Scientist: The target is a STAS/SEC14 domain-containing protein from Adhaeribacter: MLHKTISPHFENECCSIEHHPDAGCVMMTWKGLLPSQAFREIYMQALSLFRMHGYSKLLTDARRMKTIGSADAEWVISYWMPSAIAAGFRFNAIVESDYIFNQDSLNNIIEKTDPLLVTFKYFKDPETALFWLKSC

The starting antibody Fv, numbered sequentially along each chain, is: VH: QVQLKQSGAELMKPGASVKISCKATGYTFDNYVIEWVKQRPGHGLEWIGEIHPDVGFTNYNEKFKGKATLTADTSSNTAYMQLSSLTSEDSAVYYCARLDFYSEGGPYYLRMKFWGQGTSVTVSS VL: DIQLTQSPASLSASVGETVTITCRASGNVLYFLAWYQQKQGKSPQLLVYNAKNLADGVPSRFSGSGSGTQYSLKINSLQPEDFGNYYCQHLGGAYNTFGGGTKLELK

Folding the sequences together gives this model.
Amino acid sequence: MLHKTISPHFENECCSIEHHPDAGCVMMTWKGLLPSQAFREIYMQALSLFRMHGYSKLLTDARRMKTIGSADAEWVISYWMPSAIAAGFRFNAIVESDYIFNQDSLNNIIEKTDPLLVTFKYFKDPETALFWLKSC
Amino acid sequence: QVQLKQSGAELMKPGASVKISCKATGYTFDNYVIEWVKQRPGHGLEWIGEIHPDVGFTNYNEKFKGKATLTADTSSNTAYMQLSSLTSEDSAVYYCARLDFYSEGGPYYLRMKFWGQGTSVTVSS
Amino acid sequence: DIQLTQSPASLSASVGETVTITCRASGNVLYFLAWYQQKQGKSPQLLVYNAKNLADGVPSRFSGSGSGTQYSLKINSLQPEDFGNYYCQHLGGAYNTFGGGTKLELK
């Protein structure tokens, strides 16, 4: 039986991942604090889904996401992002965090990513984010 | 000058384990990823996995999960690969290499410019 | 995962000739493709990264090209030191994949 979008593809203490075949996207729902091993595990799962299914789109629900540590942000910028772009990643809808310091962490990652290679857009809620991703 | 110096050749029996070292000099070890590559005689190059020494995160080729274990000691600037349950299929030269990044707002790249000299592992029966 | 197919598997050529080695990917690698030279008993040496960028110290007679799934390494005016093995590589994060190699021999 094929895995359905009703269950998460993968889940750990900091995030659940599902994929949405209709929209061609990977969906991350972040839960709070970000232990480094768990944080990087989620990103590598997303990369696997990009490669496995040819998806190009990521929905990042960051509403409950706490601050990304500086070593982990640098890892996203310098290692994960090039790898994801090579795997076909192009569009990231980010549902805004309620935590002010996490927005700075996310903005740093966005500022250091070539906007010709990945398009980032902020949203207030996941429904409008998903609607935008479907139009990409 | 960036250098990766690997431990010497190993002659091993089937079923044993071996640990290969890769000592880094000439750069800040914690800031770079170490890649591991296998080369059997008459076969090409095969990626095993990588280790991120700053937090110890590892990423493996699925084929090598359970066979290879990657670790790093930041106090000695040394990466290690342990191979377990050796068979004749594990007889190969093993390389470590440093993965370089470039992200100055331009085109990204990933490249492996600096390689160790290789460590020959021979598994006899 | 991405598979890389190099051709030809072996190639004989004379000093002064121009040769081209190809690398076909089973999926789009978006220019994250590298080329290596390996001499007998030595470590691989990086020649090209990002499909077309020469590594430091590599002679300009080497050039890389391609996009999407099709890539080539061209060697103009072969020199005696150019004989050896050549490998392409895709650096895709979760998957680092090498081609099967091309042996370049003196005719």

Colleague: Every structure and effect discussed here comes from computational prediction rather than measurement.

Scientist: What does VH Y108V do?

Colleague: VH Tyr108, in CDR-H3, lies against target Met81, Pro82, Ile85, Thr113 and Leu117 and hydrogen-bonds to the backbone of Lys112. With valine, predicted affinity is lower than for the starting design, so tyrosine stays. The mutant cannot be placed reliably on the target. Valine is probably too short to cover this largely hydrophobic patch, and it has no hydroxyl.

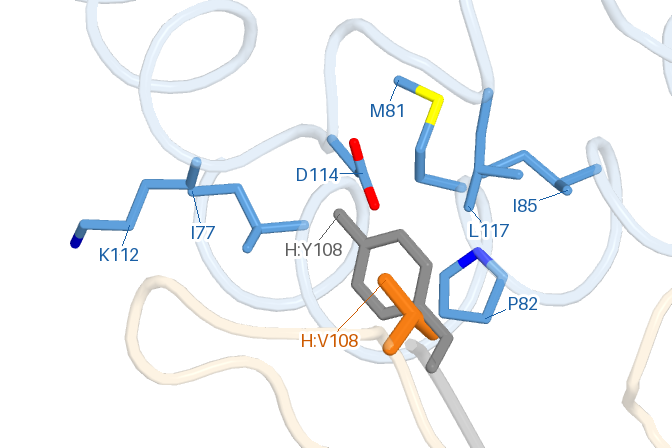
VH Y108V near target Met81, Pro82 and Ile85, with the old side chain gray, the new one orange and target residues blue. Each close-up shows one of several predicted models, with close polar atoms joined by dashes; the text counts only contacts that most of the models share.

Scientist: And VH F57L, in CDR-H2?

Colleague: VH Phe57 rests on target Arg40 and Met44. Leucine is predicted to strengthen binding, making this the running best. It only grazes target Arg40, Glu41, Met44 and Trp75, while VH Glu50 loses its packing on target Tyr79 and VH Val55 its backbone hydrogen bond to target Gln37. A smaller side chain may fit more easily here, but the contacts don't explain the gain.

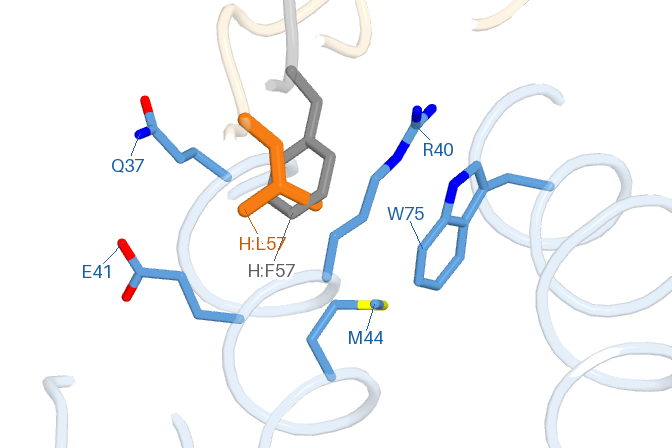
VH F57L beside target Arg40, Glu41, Met44 and Trp75.

Scientist: What about VL L30M?

Colleague: VL Leu30, in CDR-L1, brushes target Ile85 and Arg90. Computed binding is essentially unchanged, and the mutation is not kept. Methionine makes similarly faint contact with target Ile85 and Ala86, suggesting a tolerant edge position. Elsewhere, target Lys112 gains a salt bridge with VH Glu104 but loses its hydrogen bond from VH Tyr108.

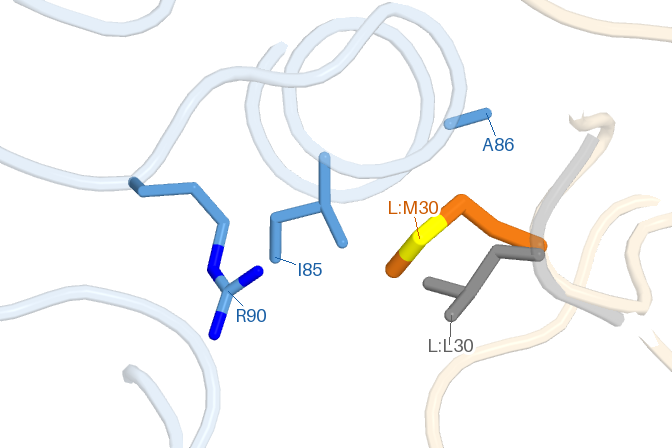
VL L30M with target Ile85, Ala86 and Arg90.

Scientist: How do VH N59D and VH L110I fare together?

Colleague: VH Asn59 just reaches target Met44 and Tyr79, and VH Leu110 sits on target Pro82. Computed binding goes down sharply, so neither is kept. Yet the aspartate forms a salt bridge with target Arg51, and isoleucine still covers Pro82. Branching near the backbone might strain CDR-H3, but the contacts show no clear cause, and either mutation could be responsible.

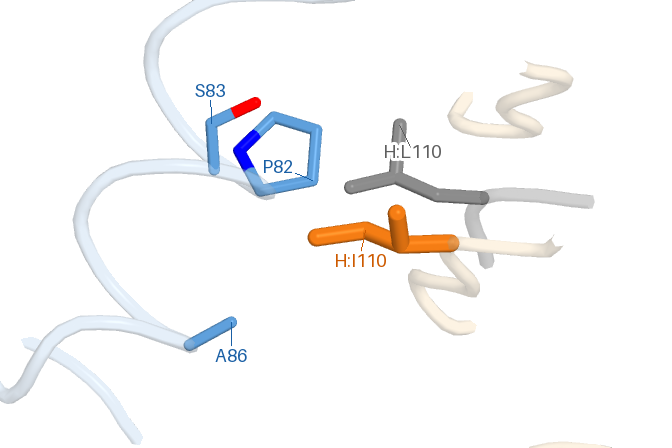
VH L110I next to target Pro82, Ser83 and Ala86.

Scientist: Suppose VH F101M is combined with VL L30M.

Colleague: VH Phe101 lies against target Ser78 and Tyr79, while VL Leu30 skims target Ile85 and Arg90. Predicted affinity is higher, and both mutations enter the running best. VH Met101 keeps the same partners, and VL Met30 grazes Ile85. VH Tyr102 gains a backbone-to-backbone hydrogen bond with target Ser78, and VH Glu50 packs against Tyr79 again. Since L30M alone made little difference, F101M is the likelier contributor, perhaps because a flexible side chain lets the loop settle against the helix.

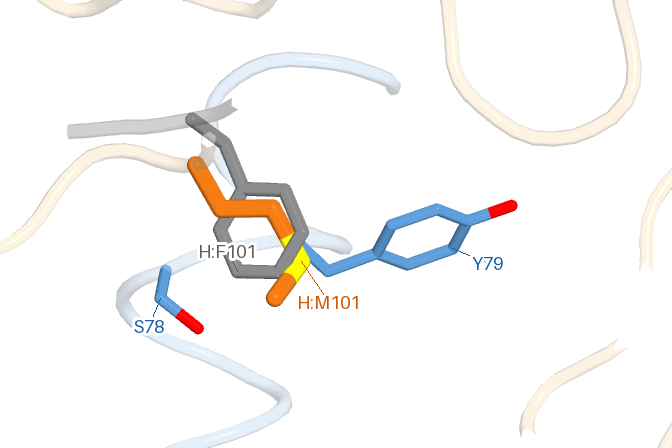
VH F101M beside target Ser78 and Tyr79.

Scientist: What happens with VH Y102D plus VH L110V?

Colleague: Besides that backbone bond, VH Tyr102 contacts target Ile77 and Ser78, and VH Leu110 covers target Pro82 and Ser83. The pair is predicted to weaken binding greatly and is dropped. Aspartate finds no stable contact, valine hardly reaches Pro82, and VL Ala94 loses its backbone hydrogen bond to target Tyr79. Shortening both side chains probably removes too much packing along the helix.

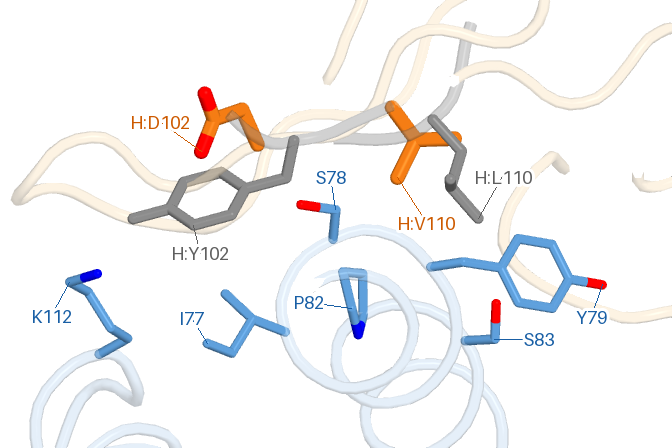
VH Y102D and VH L110V with target Ile77, Ser78, Pro82 and Ser83.

Scientist: What if VH L57F puts the phenylalanine back?

Colleague: VH Leu57 lightly contacts target Gln37, Arg40, Glu41, Met44 and Trp75. Computed binding goes down with the reversal, so leucine remains. The ring again lies on Arg40 and Met44, and VH Val55 regains its backbone bond to Gln37. Leucine is thus preferred in two backgrounds despite looser contact, so closer packing alone is a poor guide here.

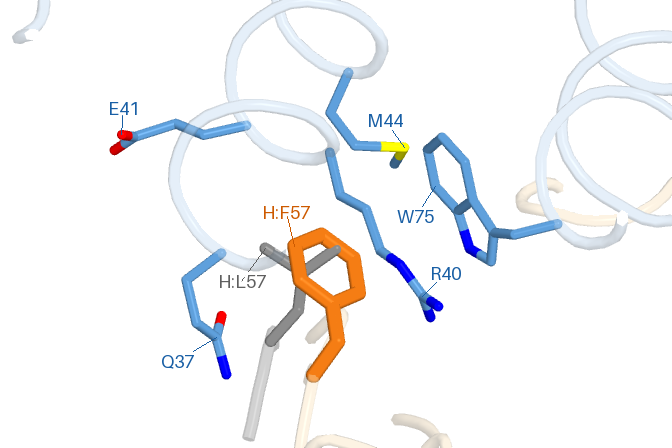
VH L57F among target Gln37, Arg40, Met44 and Trp75.

Scientist: And VH H52F with VH L99K?

Colleague: VH His52 both packs against and hydrogen-bonds to target Trp75 and Tyr79, and VH Leu99 also rests on Tyr79. Predicted affinity is far lower, and the running best stands. Phenylalanine retains the packing without the hydrogen bonds, lysine scarcely meets Tyr79, and VH Tyr102 loses its hold on target Ile77 and Ser78. Both the missing bonds and a charge in a sheltered site could contribute.

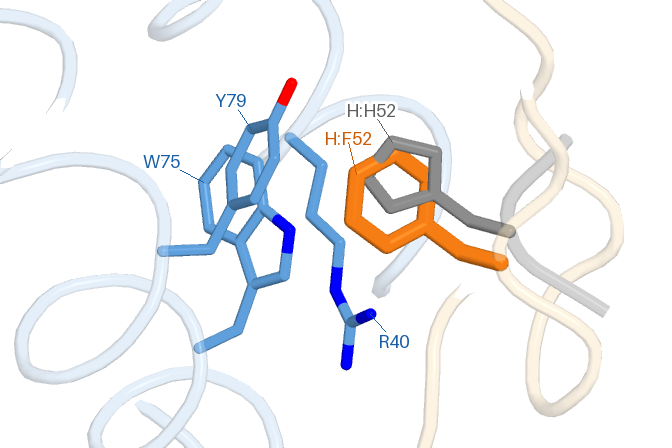
VH H52F near target Arg40, Trp75 and Tyr79.

Scientist: What does VH N59D do alone?

Colleague: VH Asn59 still only brushes target Met44 and Tyr79. Predicted affinity is about level, so asparagine stays. Aspartate now lies against Met44 with no salt bridge to target Arg51, and VL Ala94 loses its backbone bond to Tyr79. This casts suspicion on VH L110I in the earlier pair, although the background has since changed.

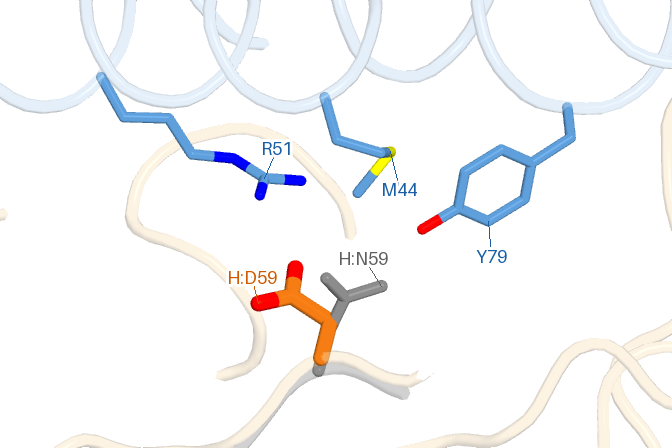
VH N59D with target Met44, Arg51 and Tyr79.

Scientist: How about VH V55T together with VL A94V?

Colleague: VH Val55 leans on target Arg40, and the backbone of VL Ala94, in CDR-L3, hydrogen-bonds to target Tyr79. Computed binding goes down steeply, and both are discarded. There is no dependable model of this complex. Threonine adds polarity at a packing contact and valine adds bulk beside a backbone bond, either of which might disturb the fit.

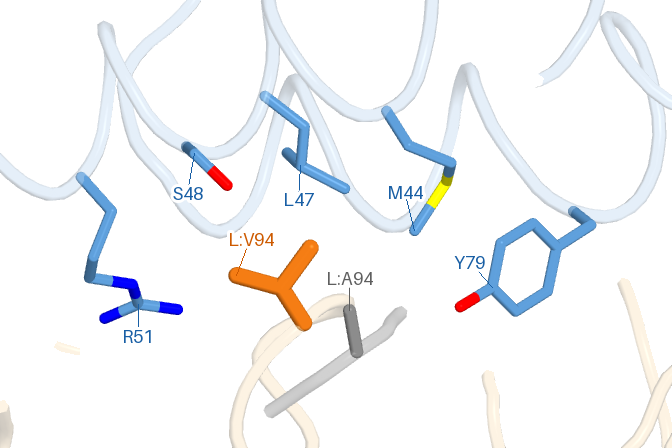
VL A94V near target Met44, Leu47, Arg51 and Tyr79.

Scientist: What comes of VH L99H with VL A94P?

Colleague: Both old residues meet target Tyr79, VH Leu99 by packing and VL Ala94 through its backbone. This mutant is predicted to strengthen binding and becomes the running best. Histidine stays against Tyr79, while proline gives up the backbone bond and nestles against target Met44 and Leu47. VL His90 gains a hydrogen bond to target Arg51, and VH Tyr108 gains packing on target Asp114, though VH Met101 and Tyr102 lose packing on target Ser78 and Ile77, respectively. Proline may stiffen the loop while covering a hydrophobic patch, but neither mutation can be credited alone.

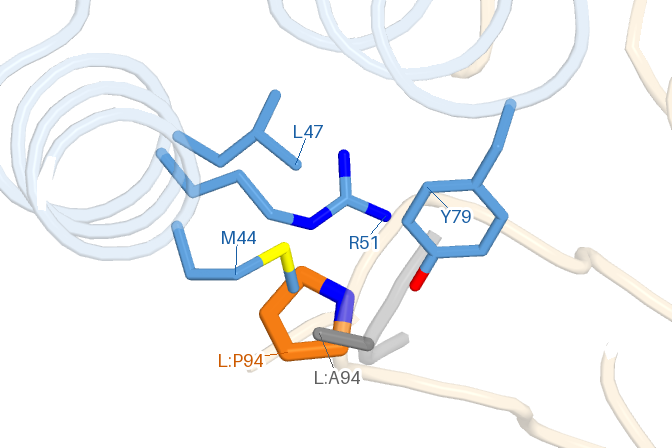
VL A94P beside target Met44, Leu47, Arg51 and Tyr79.

Scientist: What is the effect of VH Y108M plus VH L110D?

Colleague: VH Tyr108 now spans target Met81, Pro82, Ile85, Asp114 and Leu117, hydrogen-bonding to the Asp114 backbone, and VH Leu110 sits on Pro82. Predicted affinity is much lower, so both old residues stay. The mutant's placement is uncertain. Methionine lacks the ring and hydroxyl, and aspartate would put a charge against nonpolar proline, so both are plausible causes.

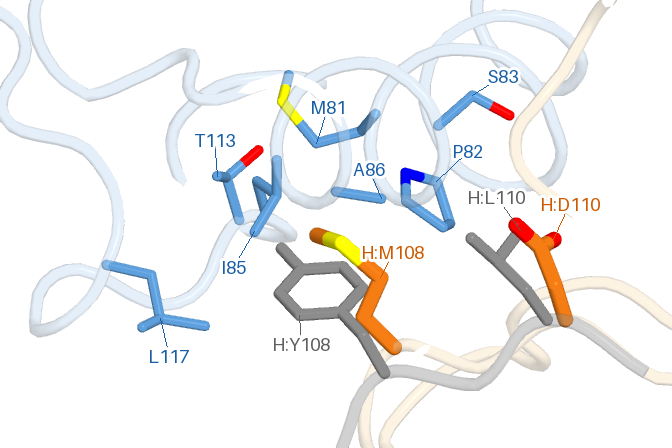
VH Y108M and VH L110D, laid onto the earlier design's pose, near target Met81, Pro82 and Ile85.

Scientist: And VH V55D with VH Y108L?

Colleague: VH Val55 contacts target Arg40, and VH Tyr108 covers that same patch around target Met81 and Ile85. The combination is predicted to weaken binding substantially and is set aside. No trustworthy arrangement emerges, so a salt bridge from aspartate to Arg40 cannot be assumed. Leucine may be an inadequate substitute for tyrosine's broad ring and hydroxyl, though its effect isn't isolated.

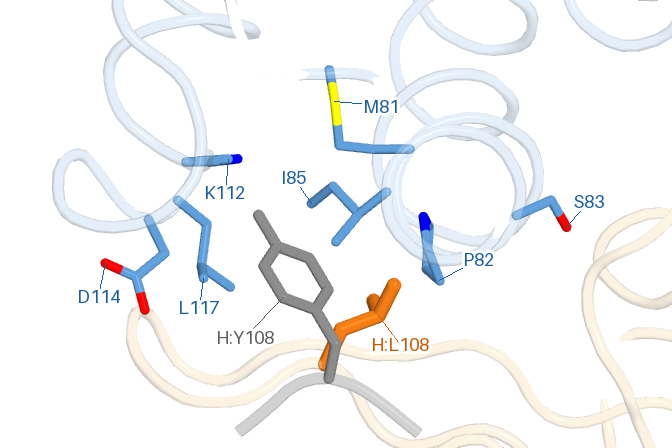
VH Y108L, superimposed on the earlier design's pose, with target Met81, Pro82, Ile85 and Asp114.

Scientist: What about VH E50Y by itself?

Colleague: VH Glu50, in CDR-H2, lies against target Tyr79 and hydrogen-bonds to it. Computed binding goes down a long way, and glutamate is retained. The new contacts can't be assigned with confidence. A bulky ring probably crowds the closely surrounded Tyr79, while removing the carboxylate that accepts its hydrogen bond.

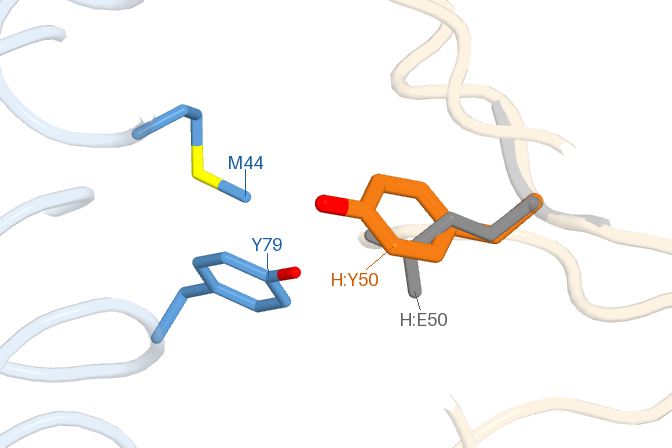
VH E50Y, placed on the earlier design's pose, beside target Met44 and Tyr79.

Scientist: How does VH H52R do alongside VL F32L?

Colleague: VH His52 hydrogen-bonds to target Trp75 and touches both it and Tyr79, while VL Phe32 covers target Ile85 and Ala86. For this mutant, predicted affinity is far lower, and neither change carries forward. Its binding geometry is unresolved. Arginine may be too long for the aromatic site, and leucine may cover less of the helix, but their shares are unknown.

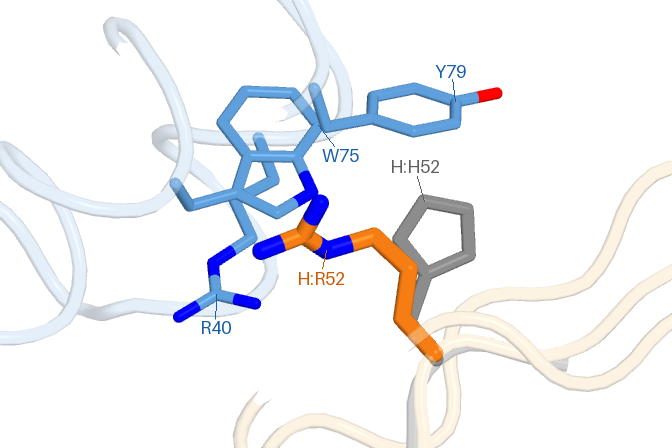
VH H52R, overlaid on the earlier design's pose, near target Arg40, Trp75 and Tyr79.

Scientist: Suppose VL M30L restores the original leucine.

Colleague: VL Met30 now rests against target Ile85 and Arg90. Computed binding hardly moves, so the running best keeps methionine. Leucine contacts target Ala86 instead, and VH Tyr108 loses its packing on target Asp114. The two hydrophobic residues again appear interchangeable here.

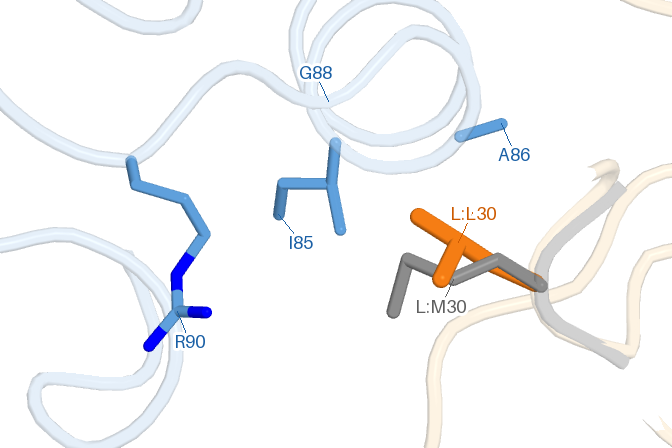
VL M30L with target Ile85, Ala86 and Arg90.

Scientist: And VH Y108V combined with VL G93K?

Colleague: VH Tyr108 bridges the target's Met81 and Asp114 regions, and the backbone of VL Gly93 hydrogen-bonds to target Tyr79 and Ser83. Together the mutations are predicted to weaken binding severely, and they are not adopted. The modelled complex is too uncertain to interpret. Y108V was already unfavorable alone in the starting design, and lysine may also obstruct the close approach that glycine allows.

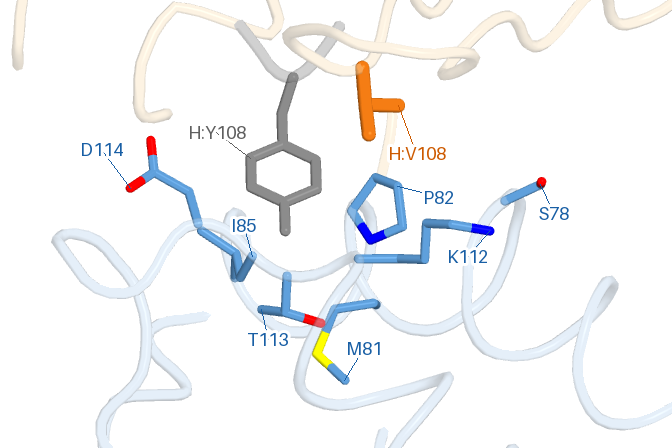
VH Y108V among target Met81, Pro82, Ile85 and Asp114.

Scientist: Which design is best overall?

Colleague: The one carrying VH F57L, L99H and F101M with VL L30M and A94P. Its predicted affinity is much higher than the starting design's, and its interface is modelled with confidence.

Its sequence is: VH: QVQLKQSGAELMKPGASVKISCKATGYTFDNYVIEWVKQRPGHGLEWIGEIHPDVGLTNYNEKFKGKATLTADTSSNTAYMQLSSLTSEDSAVYYCARHDMYSEGGPYYLRMKFWGQGTSVTVSS VL: DIQLTQSPASLSASVGETVTITCRASGNVMYFLAWYQQKQGKSPQLLVYNAKNLADGVPSRFSGSGSGTQYSLKINSLQPEDFGNYYCQHLGGPYNTFGGGTKLELK

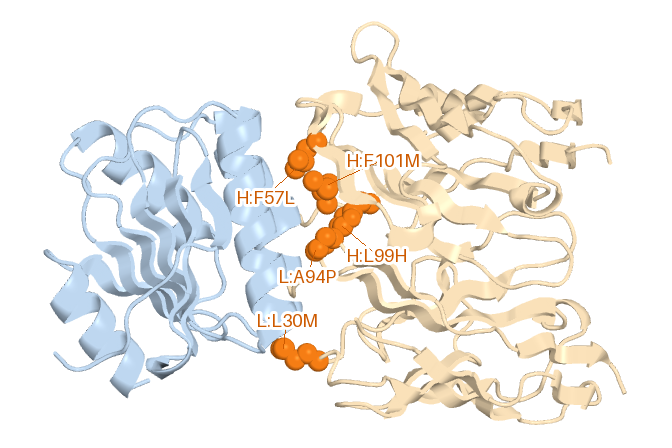
The whole final complex, with the target pale blue, the binder pale orange and side chains that differ from the start as orange spheres.

Scientist: So what does this target want from a binder?

Colleague: The predictions favor surrounding target Tyr79 with packing and hydrogen bonds, from VH Glu50, His52, His99 and a flexible Met101, plus the backbone of VL Gly93. Along the same helix, they favor aromatic residues, with VH Tyr102 at target Ser78 and VH Tyr108 and VL Phe32 around target Ile85, and a leucine at VH 110 against target Pro82.

On the other helix, they prefer leucine to phenylalanine at VH 57. The best design also pairs VH Asp54 with target Arg40, sets VL Pro94 against target Met44 and Leu47, and holds target Arg51 with VL His90 and Tyr95. VL 30 accepts leucine or methionine, and VH 59 asparagine or aspartate.

The clearest things to avoid are a small residue at VH 108 and a bulky ring at VH 50. With less certainty, because the mutations came in pairs, the predictions also disfavor replacing VH His52, Val55, Tyr102 or Leu110, or introducing lysine next to target Tyr79.